Engineer: The target is a bacterial HPr family protein of the phosphotransferase system: MVERRVTVKNRLGLHARAAAQLVRTASEFQSIVRLERADGSAAADAKSILSVLMLAACCGTELRIMADGVDEERAISALEALFQTGFGESDPQV

The starting antibody Fv is: VH: QVQLLQSGAELVRPGSSVKISCKASGYTFTDYYMHWVKQRPGQGLEWIGQIDPEDGGTHYNGNFRDKATLTADKSSSTAYMHLSSLTSEDSAVYFCARDGSPSVRLDYWGQGTLVTVSA VL: DIQMTQSPASLSVSVGETVTITCRASENVYKSLIWYQQKQGKSPQLLVYAAKNLADGVPSRFSGSGSGTQYSLKINSLQSEDFGSYYCQHSFEKPYTFGAGTKLEIK

Analyst: Every structure and binding effect here comes from a predictive model, not a laboratory measurement.

Engineer: Numbering each chain sequentially, is the light S32→R/Y96→H variant worth pursuing for binding?

Analyst: No, it is predicted to bind far worse. In the parent, light S32 grazes target S77 and A81, and light Y96 hydrogen-bonds to target E73. The variant has no reliable pose. Arginine may crowd the target helix, or histidine may miss that bond, but the effects can't be separated.

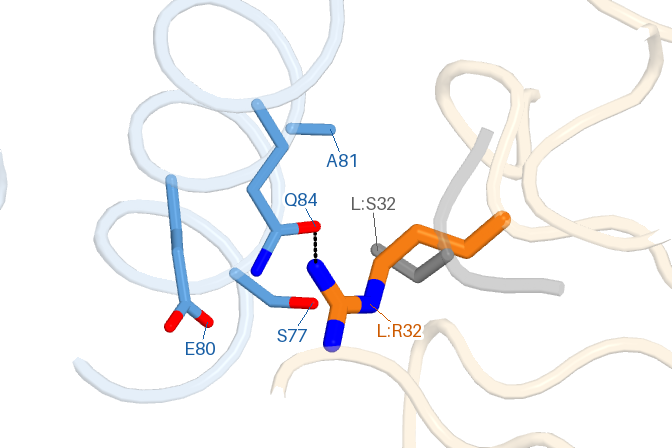
Light S32→R is shown near target S77, E80, A81 and Q84, with the old side chain gray, the new one orange and target residues blue. Only one of the repeated predictions is pictured each time, with dashes for its possible hydrogen bonds; the description keeps to bonds found in a majority of the models.

Engineer: Does light E27→W leave binding unchanged?

Analyst: No, predicted binding goes down. Light E27 forms a salt bridge with target R74, which tryptophan only brushes. A large neutral ring apparently can't stand in for the charge.

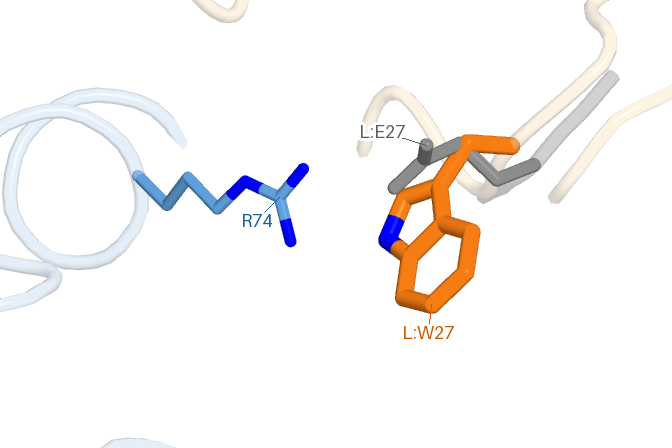
Light E27→W is shown beside target R74.

Engineer: In the model, does light K94→Y tighten or loosen the complex?

Analyst: It loosens the modelled complex greatly. Light K94 holds target E73 through a salt bridge and a backbone hydrogen bond. With tyrosine, the binder's placement becomes uncertain, plausibly because the charge pair is gone.

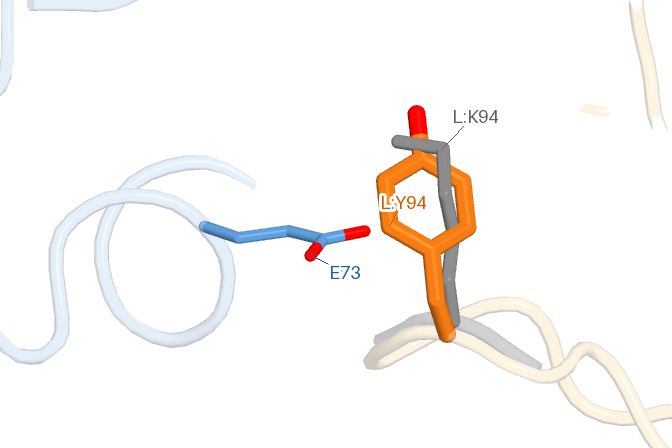
Light K94→Y is overlaid on the parent's pose beside target E73.

Engineer: Does light F92→L/E93→D make this a better binder?

Analyst: Yes, it is predicted to, and this becomes the parent. Light L92 keeps the packing on target R74 and the backbone hydrogen bond to S77, but loses phenylalanine's packing on target F29 and S77. Light D93 still packs against target E73 and R74 and salt-bridges the latter, without glutamate's close like-charge approach to E73. Packing on target E80 also passes from heavy S103 to heavy P102. Reduced repulsion may help, though neither replacement is tested alone.

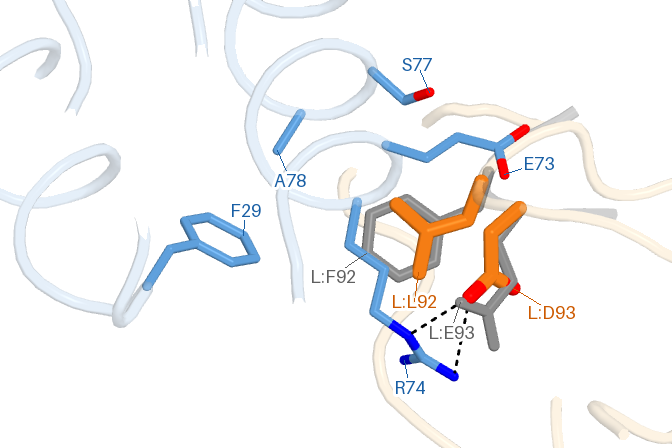
Light F92→L/E93→D is shown with target F29, E73, R74, S77 and A78.

Engineer: I'm thinking about light K94→R. Worth it?

Analyst: Probably not; binding is predicted to fall. Both side chains form a salt bridge with target E73, so the contacts don't explain the drop. Positive charge alone seems insufficient.

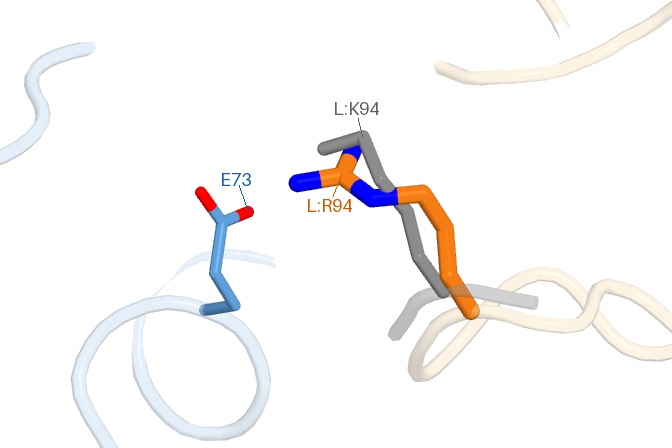
Light K94→R is shown beside target E73.

Engineer: What's your verdict on light D93→K: a help, a hindrance, or neither?

Analyst: A large predicted hindrance. Light D93 pairs with target R74, whereas the lysine variant finds no dependable pose. Reversing the charge probably turns attraction into repulsion.

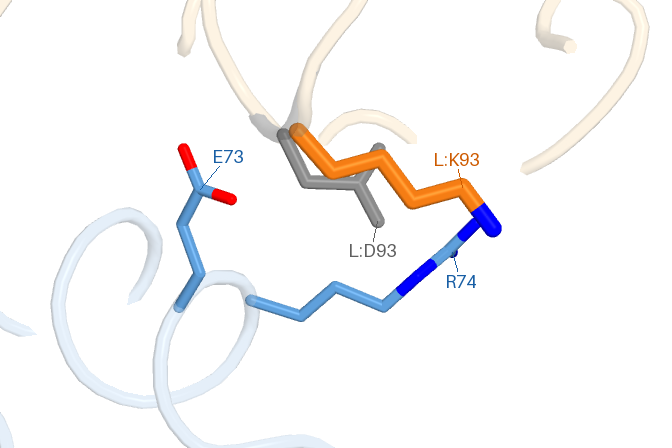
Light D93→K is overlaid on the parent's pose near target E73 and R74.

Engineer: Is the light L92→R variant worth pursuing?

Analyst: No, it is expected to bind far worse. Light L92 rests against target R74, with a backbone hydrogen bond to target S77. Arginine leaves the docking unresolved, perhaps because it brings another positive charge beside that target arginine.

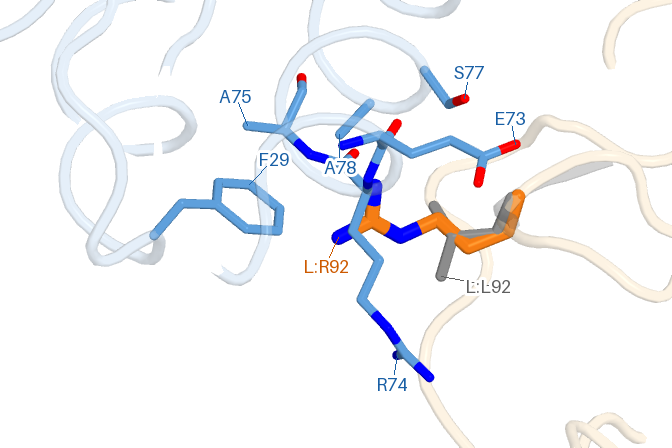
Light L92→R is overlaid on the parent's pose near target F29, R74, S77 and A78.

Engineer: Does light Y30→H leave binding unchanged?

Analyst: No, computed binding goes down. Histidine keeps tyrosine's hydrogen bond to target E28 and its packing on F29 and A78, but loses target T25. Elsewhere, light Y96 loses its bond to target E73, while heavy S103 regains packing on target E80. The smaller ring may cover this patch less well.

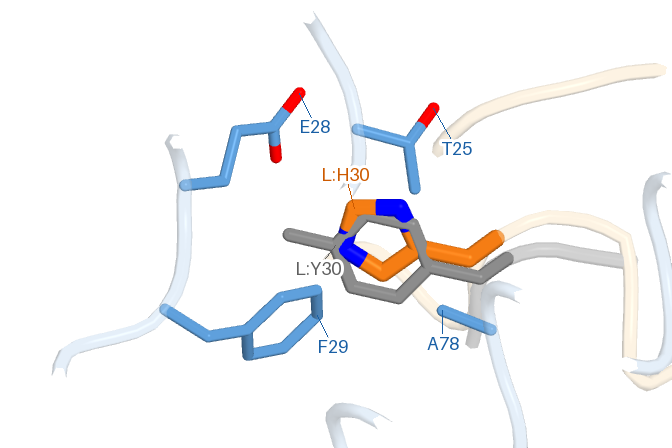
Light Y30→H is shown with target T25, E28, F29 and A78.

Engineer: Does light A50→K tighten or loosen the modelled complex?

Analyst: It is predicted to loosen it sharply. Light A50 sits against target Q84, and the lysine variant can't be placed with confidence. A long, charged side chain may not fit where the methyl group does.

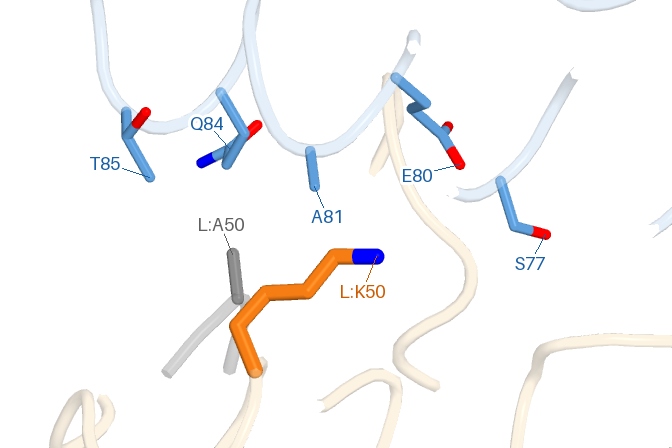
Light A50→K is shown with target S77, E80, A81, Q84 and T85.

Engineer: Does heavy S103→D/light L92→T make this a better binder?

Analyst: No, a far worse one in the prediction. The parent has backbone hydrogen bonds from heavy S103 to target E80 and from light L92 to target S77, and that leucine leans on target R74. This step yields no trustworthy pose. Aspartate could repel target E80, and threonine could pack poorly; either or both may be responsible.

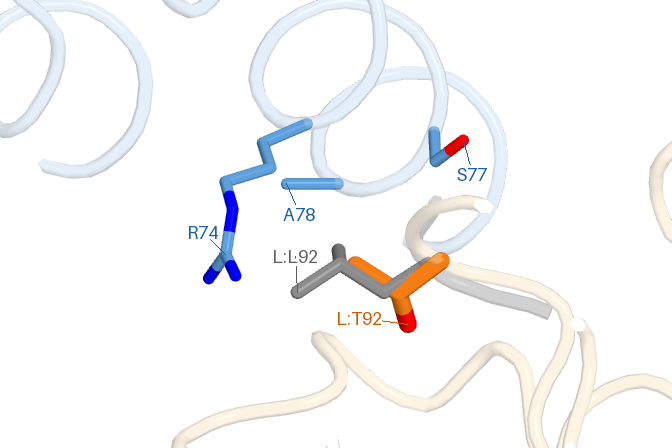
Light L92→T is overlaid on the parent's pose near target R74, S77 and A78.

Engineer: How about heavy P102→I/light L92→I? Worth it?

Analyst: Probably not; a fall in binding is predicted. Heavy I102 packs against target E80 as proline does. Light I92 keeps leucine's contacts and adds packing on target S77 and A78. The contacts don't account for the loss, and neither replacement can be singled out.

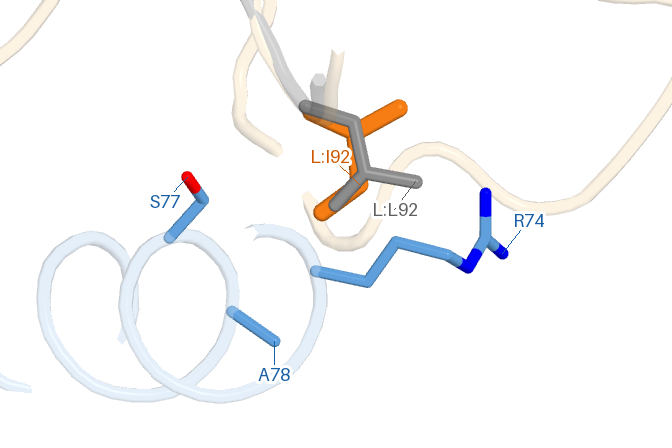
Light L92→I is shown with target R74, S77 and A78.

Engineer: Is heavy P102→E a help, a hindrance, or neither?

Analyst: Neither, really; predicted binding is about the same, so the parent stays. Glutamate lies against target R5 instead of E80, and heavy S103 loses its backbone hydrogen bond to target E80. The changes may offset each other.

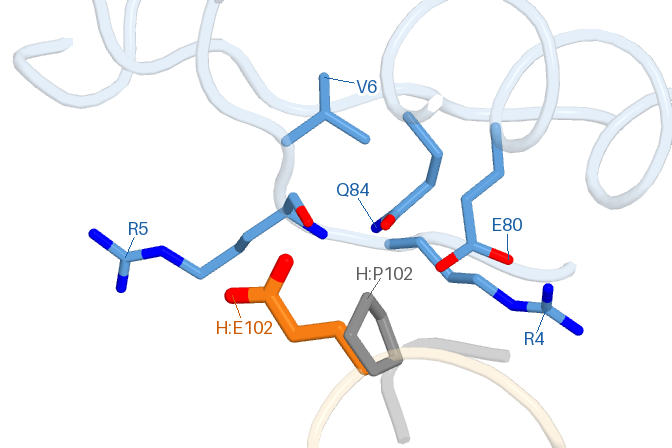
Heavy P102→E is shown with target R4, R5, V6, E80 and Q84.

Engineer: Is the light D93→M variant worth pursuing?

Analyst: No, its predicted binding is far worse. Light D93 packs against target E73 and R74 and salt-bridges the latter; methionine gives no settled pose. Since neutral and positive replacements both fare badly, the negative charge probably matters.

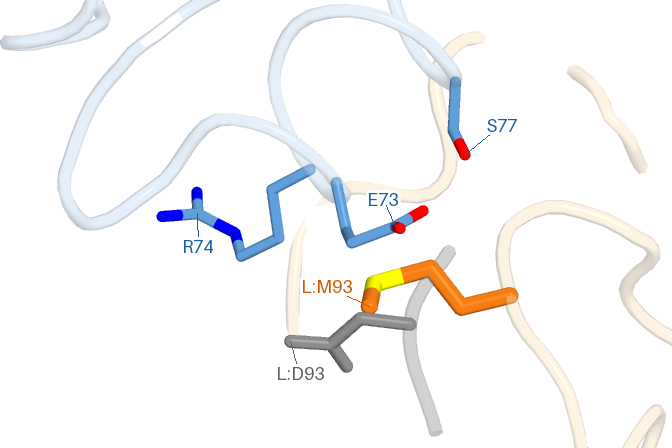
Light D93→M is shown with target E73, R74 and S77.

Engineer: Does light K31→L leave binding unchanged?

Analyst: No, predicted binding goes up, and this becomes the parent. Lysine only skims target A81 and T85; leucine skims those and target L82. A nonpolar side chain may suit this partly hydrophobic patch, though such faint contacts are thin evidence.

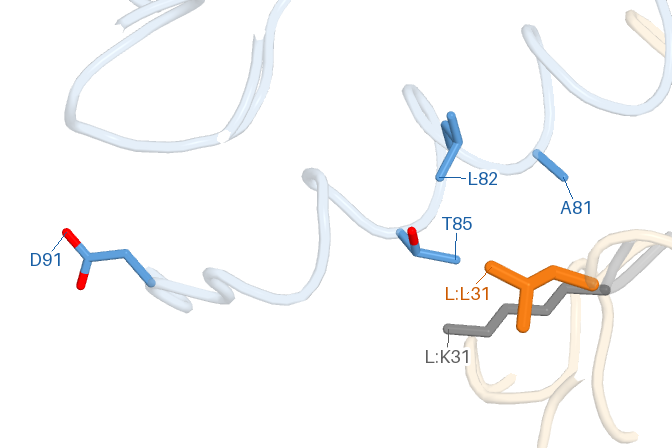
Light K31→L is shown with target A81, L82, T85 and D91.

Engineer: In the model, does heavy P102→N tighten or loosen the complex?

Analyst: It tightens the modelled complex and is carried forward. Proline rests on target E80, while asparagine makes no lasting target contact. Heavy S103 gains packing on target R4 and loses its backbone hydrogen bond to target E80. Asparagine may let the loop settle differently, but the contacts don't clearly explain the gain, and removing proline isn't enough, as glutamate shows.

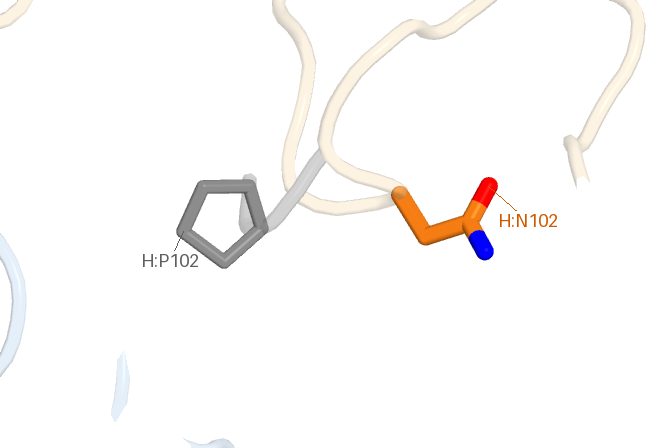
Heavy P102→N is shown with the old binder overlaid on the new pose and no target residue near enough to draw.

Engineer: Which design is best overall?

Analyst: The one carrying heavy P102→N and light K31→L/F92→L/E93→D. It is predicted to bind far better than the start, with a confidently modelled interface. Its sequence is: VH: QVQLLQSGAELVRPGSSVKISCKASGYTFTDYYMHWVKQRPGQGLEWIGQIDPEDGGTHYNGNFRDKATLTADKSSSTAYMHLSSLTSEDSAVYFCARDGSNSVRLDYWGQGTLVTVSA VL: DIQMTQSPASLSVSVGETVTITCRASENVYLSLIWYQQKQGKSPQLLVYAAKNLADGVPSRFSGSGSGTQYSLKINSLQSEDFGSYYCQHSLDKPYTFGAGTKLEIK

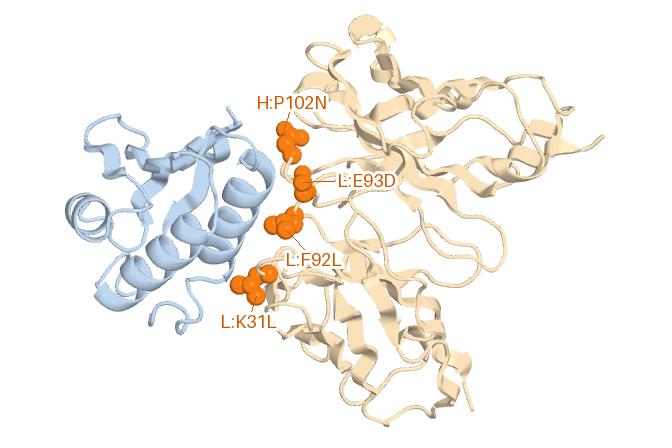
The whole final complex shows the target in pale blue and the binder in pale orange, with side chains that differ from the start as orange spheres.

Engineer: What does this target want from a binder?

Analyst: The predictions favor an interface carried mostly by the light chain, with complementary charges at target E73 and R74. Acidic light E27 and D93 pair with the arginine. Light K94, preferred over arginine, pairs with the glutamate, which also takes a hydrogen bond from light Y96.

Around those pairs, they favor leucine at light 92, alongside light D93, against target R74; tyrosine at light 30 across target E28, F29 and A78; nonpolar leucine at light 31; and small alanine at light 50 against target Q84. In the heavy chain, they favor N102 beside S103, which in the final design packs against target R4 and hydrogen-bonds to target E80.

They disfavor removing the salt bridges, putting long positive side chains at light 50, 92 or 93, and shrinking light Y30 to histidine. Light R32, H96, T92 and I92 and heavy I102 and D103 are also suspect, though each appears only in a paired replacement.